User: The target is an ATP-hydrolyzing DNA topoisomerase from Burkholderiales, possibly one domain of it: MTQFPDPLHDLTATAVQALTLYCLAEFQSGHASTIRVTAEGASFSVSDNGRGHPIDKTVEGTAYLRFIYTHFDYPFESGRDAPIQLQGIGMSLVNALCSELQLTVKKPDAELRLLFNHGQLTQTTRTAGVFEETGITVSAKIAPHLCGKSVDQERLEAWLVGVLATAPSLSLFFNGRRLQPPSQRAG
The starting minibinder is: QRRLSRVERIQEILERLVEILEEYYERASSSSGGGESSSERREEIDYIIALLLKLFIQLIESMMQ

Predicted structure:
């Protein structure tokens, strides 16, 4: 609020965009077909029906998912798409701006839920079971001191429609509505 | 490929900015913050995080065209 211009005006939309691009990479790899986005006020959720993050992996004794959501990432090995190589940076940056963030990862035989408060992991819950759908869901709220205005839903929706133009077979939902690709003739 | 070279340059910039951010985080979060200057430092950290996130999105979008 004290700085000009206010670089924090679009943080909710910015966080949604970062998470959507992460999920888009899973679609592009052939492992997801659906991305669902909700955004209202400073609260948002982004999910895909892909493979989900690895839930049993560790990095030097620390759970992998805790690591990529709480540490700024380092370069991944070559041979991956660039968005995947930068995934830890996107996830940890979004988490660092949120007062609350919940990560849910669904695997065929387990669900893992992580709760973060102001970027810090406060709860981990693992539930065994048989799950038909896999994937990830990130649900979060931008910290109140960083969010001066509600998300611009029209501008965010237009951005999402632009993503769909690059991936017309993607099933993309915004606030419960399935988006349609832009008209081919309108360009 | 020209596109891969551009990606590599942007990745180097992001890595250097991340190093700067981690130094700020270590100073802000560990011992002290020193109180009064910690509020201003926290605002700087938040601003850097927001800029990095926007740069991350722009990088990925440029790779998508």
């Amino acid at each position: 609020m004290t700085q000009f211009p206010d670089p924090l005006h679009d943080l909710t939309a910015t966080a949604v965009q970062a998470l959507t691009l992460y999920c888009l990479a899973e679609f592009q790899s052939g492992h997801a077909s659906t991305i669902r986005v909700t955004a209202e006020g400073a609260s948002f959720s982004v999910s895909d029906n892909g493979r989900g993050h690895p839930i049993d992996k560790t990095v030097e004794g620390t759970a992998y998912l805790r690591f990529i959501y709480t540490h700024f990432d380092y370069p991944f090995e070559s041979g991956r798409d660039a968005p995947i190589q930068l995934q830890g940076i996107g996830m940890s940056l979004v988490n660092a701006l949120c007062s609350e963030l919940q990560l849910t990862v669904k695997k065929p035989d387990a669900e893992l839920r992580l709760l973060f408060n102001h970027g810090q992991l406060t709860q981990t819950t693992r539930t065994a079971g048989v799950f038909e759908e896999t994937g990830i869901t990130v649900s979060a709220k931008i910290a109140p001191h960083l969010c001066g205005k509600s998300v611009d839903q029209e501008r965010l929706e237009a951005w999402l429609v632009g993503v769909l133009a690059t991936a017309p077979s993607l099933s993309l939902f915004f606030n419960g509505r399935r988006l349609q690709p832009p008209s081919q003739r309108a360009g | 490929q020209r596109r891969l070279s551009r990606v590599e340059r942007i990745q180097e910039i992001l890595e250097r900015l991340v190093e700067i951010l981690e130094e700020y985080y270590e100073r802000a979060s560990s011992s002290s913050g020193g109180g009064e200057s910690s509020s201003e430092r926290r605002e700087e950290i938040d601003y850097i995080i927001a800029l990095l996130l926007k740069l991350f999105i722009q990088l990925i979008e440029s790779m998508m065209q």
Where do they meet?

Expert: The binder's second helix lies along a largely hydrophobic target surface including Thr14, Ala18, Leu21, Leu93 and Leu97. Its first helix covers target Phe72 and Leu86. All structures and binding effects here are computed estimates, not measurements.

User: Call the best design so far the reference. True or false: changing binder glutamine 11 to asparagine, tyrosine 25 to phenylalanine and leucine 59 to glutamate hardly affects binding.

Expert: False; predicted binding deteriorates sharply. Asn11 gains a hydrogen bond to target Ala82's backbone, but positions 25 and 59 lose their packing on target Phe72 and Leu86, which probably matters more.

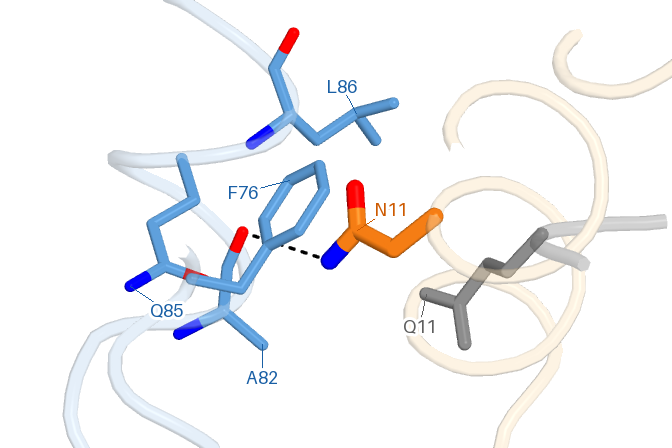
Glutamine 11 to asparagine, old side chain gray and new orange, with target Ala82 and Leu86 in blue. In every panel, a dashed line is a polar contact in that particular model; only those that persist from model to model count as bonds in the text.

User: Would glutamate 15 to isoleucine and lysine 54 to proline make the binder better?

Expert: Probably not; it looks far worse, with no reliable bound arrangement. Proline plausibly disrupts the second helix where Lys54 rests against target Thr14.

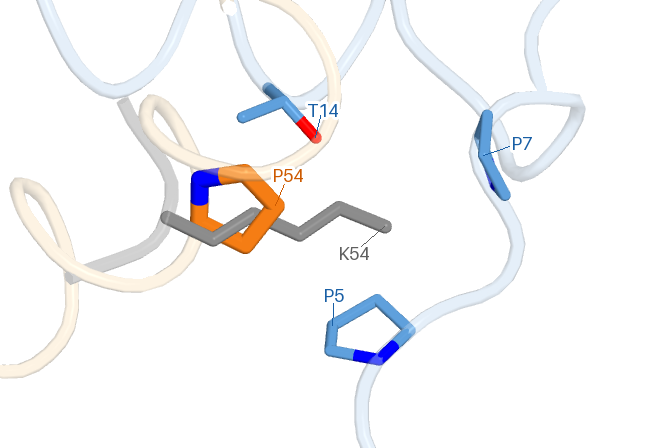
Lysine 54 to proline, with target Pro7 and Thr14.

User: Do glutamate 15 to alanine, glutamate 19 to arginine and methionine 63 to lysine improve complementarity?

Expert: No, predicted binding is about unchanged, so the start remains the reference. Position 15 moves from target Pro75 to Phe76, and Arg19 forms a salt bridge with target Asp73. Position 63 leaves target Pro83, perhaps cancelling that gain.

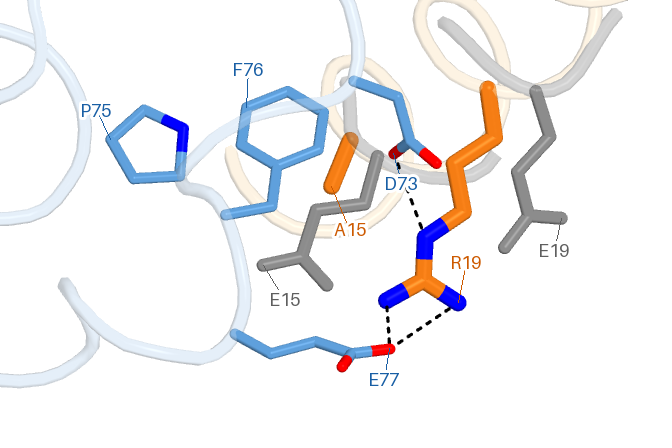
Glutamate 15 to alanine and glutamate 19 to arginine, with target Asp73 and Phe76.

User: How do phenylalanine 56 to tryptophan and methionine 64 to leucine look?

Expert: Promising: predicted binding improves, making this the reference. Trp56 keeps target Ala18 and Gly90, adds Gln87 and Ile89, and hydrogen-bonds to Leu86's backbone, which phenylalanine's ring cannot do. Leu64 only grazes the target, though the trial cannot separate the two replacements.

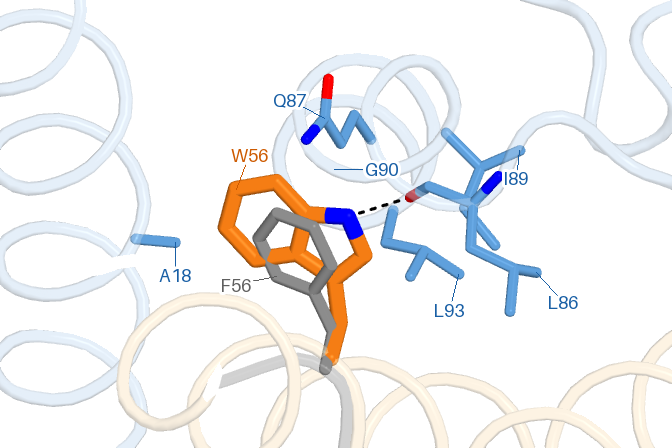
Phenylalanine 56 to tryptophan, with target Leu86, Gln87 and Ile89.

User: Is it bad news to change glutamate 15 to methionine, leucine 53 to tryptophan, lysine 54 to phenylalanine and tryptophan 56 to valine?

Expert: Yes, predicted binding is far worse, and the binder's placement is uncertain. Tryptophan may overcrowd Leu53's niche among target Thr14, Ala18, Leu93 and Val94, while valine lacks Trp56's reach.

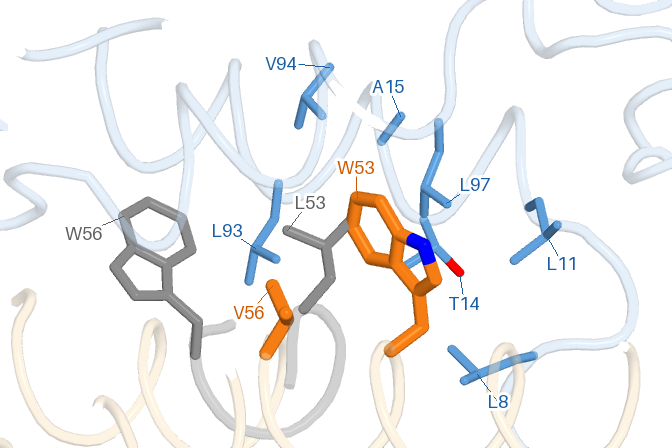
Leucine 53 to tryptophan and tryptophan 56 to valine, with target Thr14, Leu93 and Val94.

User: True or false: lysine 54 to glutamate, tryptophan 56 to glutamine and leucine 64 to asparagine change little.

Expert: True, as modelled, and the reference stays. Glu54 preserves the hydrogen bond to target Thr14, Gln56 bonds to the target backbone at Gly88 and Gly90, and Asn64 bonds to target Gln28. These polar contacts may offset the lost ring packing.

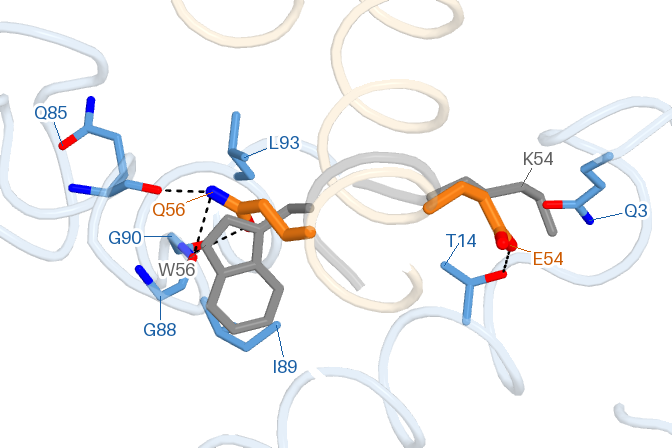
Tryptophan 56 to glutamine and lysine 54 to glutamate, with target Thr14, Gly88 and Gly90.

User: Would aspartate 46 to phenylalanine, leucine 52 to isoleucine, isoleucine 57 to leucine and glutamine 65 to asparagine help?

Expert: Probably not; it looks worse. Phe46 cannot keep aspartate's hydrogen bond to target His145, Leu57 trades target Leu21 for Gln17, and binder Trp56 loses its bond to target Leu86. Positions 52 and 65 show no contact change.

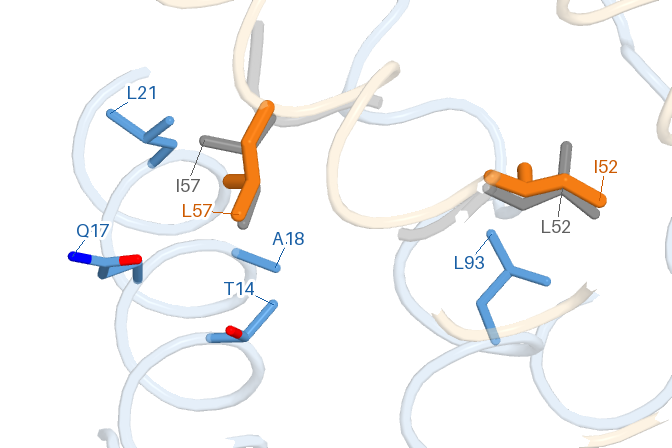
Isoleucine 57 to leucine and leucine 52 to isoleucine, with target Gln17, Leu21 and Leu93.

User: Do glutamine 11 to methionine, leucine 21 to arginine, tyrosine 25 to tryptophan and tryptophan 56 to phenylalanine improve the fit?

Expert: No, predicted binding worsens greatly. Met11 leaves target Leu86 for Phe76, Trp25 loses target Phe72, and Phe56 forfeits the backbone hydrogen bond. Arg21 still meets target Phe72, but its charge may suit that patch poorly.

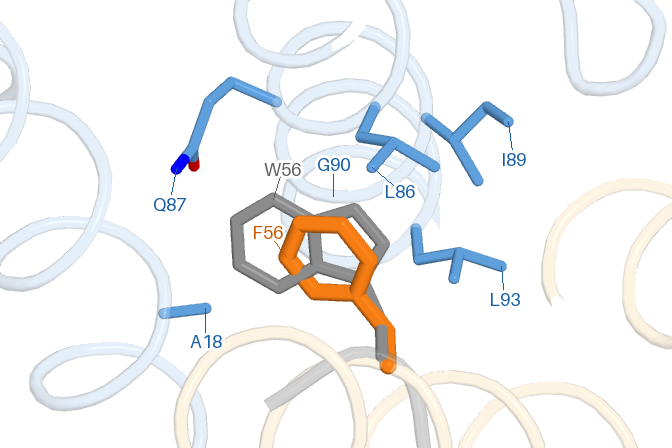
Tryptophan 56 to phenylalanine, with target Leu86, Gln87 and Gly90.

User: How do tyrosine 25 to arginine, leucine 53 to lysine and isoleucine 57 to threonine look?

Expert: Poor; predicted binding falls steeply, with no dependable complex. Binder Leu53 and Ile57 cover the hydrophobic surface around target Ala18, where burying a charge and a hydroxyl is probably costly.

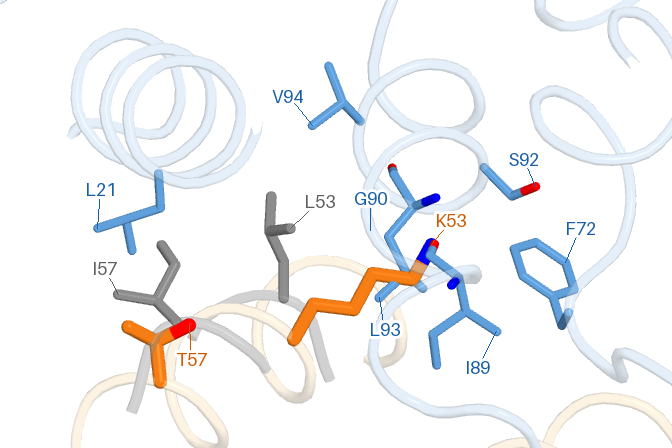
Leucine 53 to lysine and isoleucine 57 to threonine, overlaid on the reference's pose, with target Leu21, Leu93 and Val94.

User: Are leucine 14 to tryptophan, alanine 50 to phenylalanine, lysine 54 to phenylalanine and glutamate 61 to methionine bad news?

Expert: Yes, expected binding is much worse. Trp14 reaches target Ile84 and Ile89, and Phe50 spreads onto target Pro5, Leu11 and Thr14. However, the binder shifts, perhaps from the added bulk, and its hydrogen bonds to target Thr14, Leu86 and Trp159 disappear.

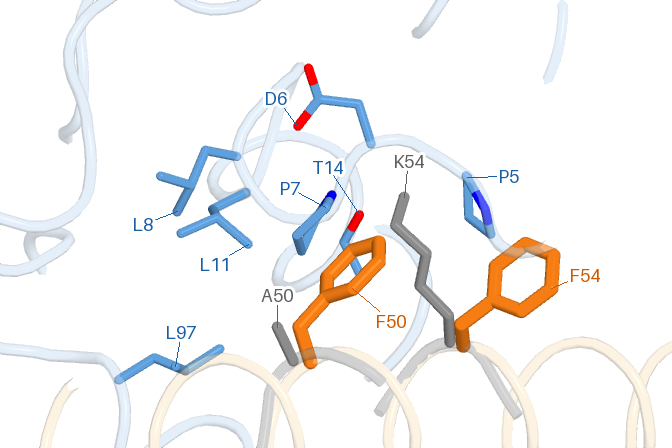
Alanine 50 and lysine 54 to phenylalanine, with target Pro5, Pro7 and Thr14.

User: True or false: lysine 54 to leucine and isoleucine 57 to leucine make little difference.

Expert: False; predicted binding deteriorates. Leu54 cannot hydrogen-bond to target Thr14, and Leu57 swaps target Thr14 and Ala18 for Gln17. Leucine branches farther from the backbone than isoleucine, which may fit less well here.

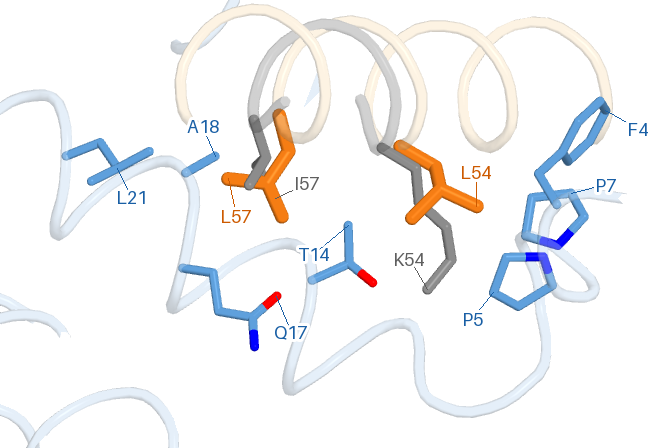
Isoleucine 57 and lysine 54 to leucine, with target Thr14, Gln17 and Ala18.

User: Would glutamate 15 to arginine, isoleucine 49 to leucine and alanine 50 to isoleucine make the binder better?

Expert: Probably, yes, and this becomes the reference. Ile50 reaches target Leu11 and Leu97, plausibly filling space that alanine leaves empty. Leu49 exchanges target Leu93 for Phe72, while Arg15 only brushes the target. The gain comes despite binder Lys54 losing its hydrogen bond.

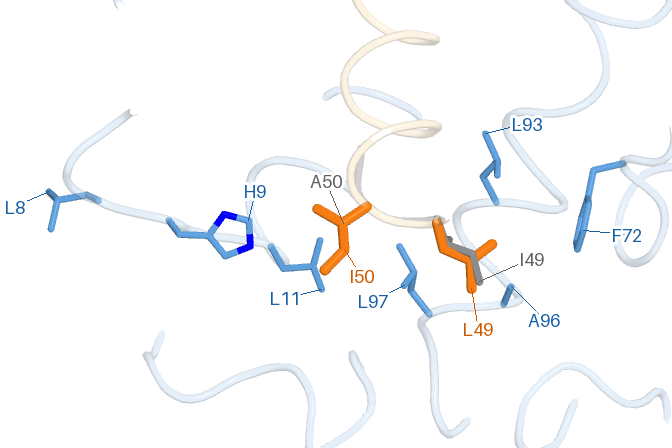
Isoleucine 49 to leucine and alanine 50 to isoleucine, with target Leu11, Phe72 and Leu97.

User: Do valine 18 to leucine, arginine 41 to isoleucine, lysine 54 to glutamate and isoleucine 57 to valine improve complementarity?

Expert: Yes, predicted binding improves, and the reference takes all four. The longer Leu18 spans target Phe72 and Ile89. Val57 keeps only target Ala18, but binder Leu53 gains target Ala15, so the helix may settle more snugly. Ile41 and Glu54 make little or no contact.

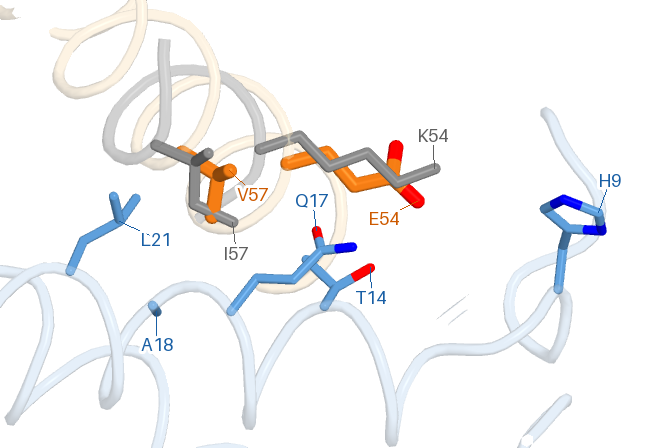
Isoleucine 57 to valine and lysine 54 to glutamate, with target Thr14 and Ala18.

User: How do leucine 18 to valine, leucine 21 to phenylalanine, aspartate 46 to glutamate and leucine 59 to phenylalanine look?

Expert: Poor; modelled binding deteriorates greatly. Glu46 retains the bond to target His145 and Phe59 meets target Leu86, but the binder shifts. Its first helix largely releases target Phe72 and loses contacts with Leu86, a likely cause.

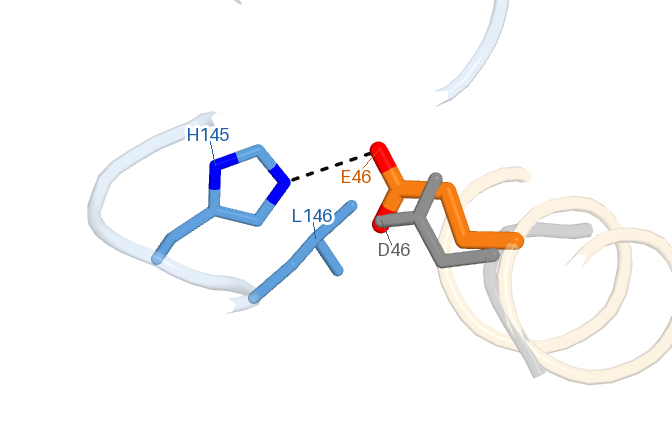
Aspartate 46 to glutamate, with target His145 and Leu146.

User: Are leucine 14 to methionine, leucine 18 to tryptophan, aspartate 46 to lysine and isoleucine 50 to valine bad news?

Expert: Yes, predicted binding is worse. Trp18 adds target Tyr74 and Phe76, but the binder moves and its first helix slips off target Leu86. Lys46 bonds to target Ala96's backbone instead of His145, and Val50 loses target Pro7.

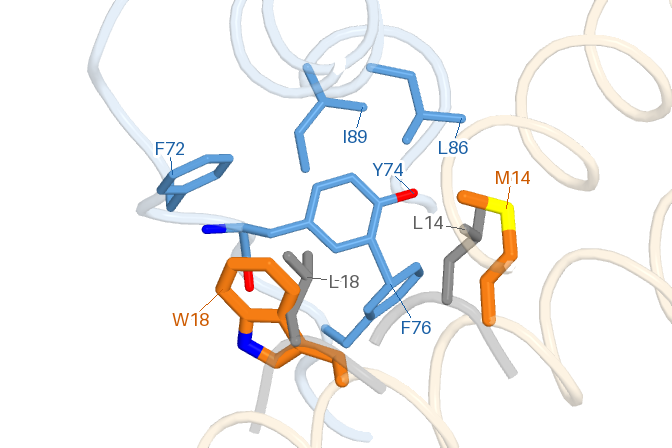
Leucine 18 to tryptophan and leucine 14 to methionine, with target Phe72, Tyr74 and Phe76.

User: Which design is best overall?

Expert: The thirteenth trial's design, which also carries the fourth and twelfth trials' replacements, is predicted to bind far better than the start: QRRLSRVERIQEILRRLLEILEEYYERASSSSGGGESSSEIREEIDYILILLLELWVQLIESMLQ

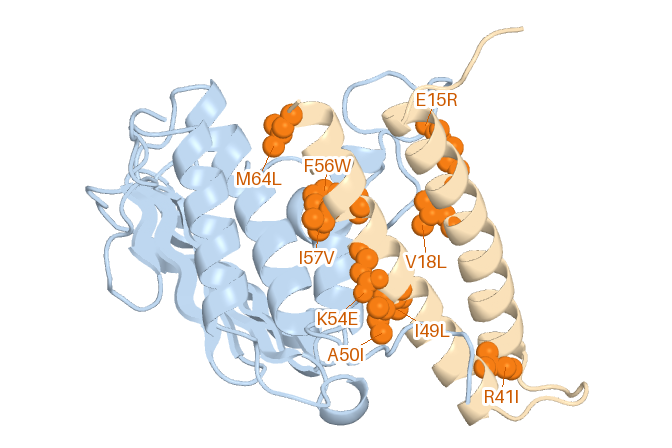
The final complex, target pale blue and binder pale orange, with side chains that differ from the start as orange spheres.

User: What does this target want from a binder?

Expert: The predictions favor a moderately sized aliphatic core: binder Leu49, Ile50, Leu52, Leu53, Val57 and Ile60 against the target helices bearing Ala18 and Leu93. On the first helix, binder Leu14, Leu18 and Leu21 cover target Leu86, Ile89 and Phe72.

They also favor hydrogen bonds around that core, from binder Asp46 to target His145, binder Glu61 to target Trp159, and binder position 56 to the target backbone. Tryptophan there adds broad packing, although glutamine appears tolerable in one combination.

Because the replacements come in groups, the warnings are tentative. The predictions disfavor proline within the second helix, charge or great bulk at binder position 53, hydrophobic residues at 54, leucine at 57, and extra aromatic rings that gain contacts while displacing the binder.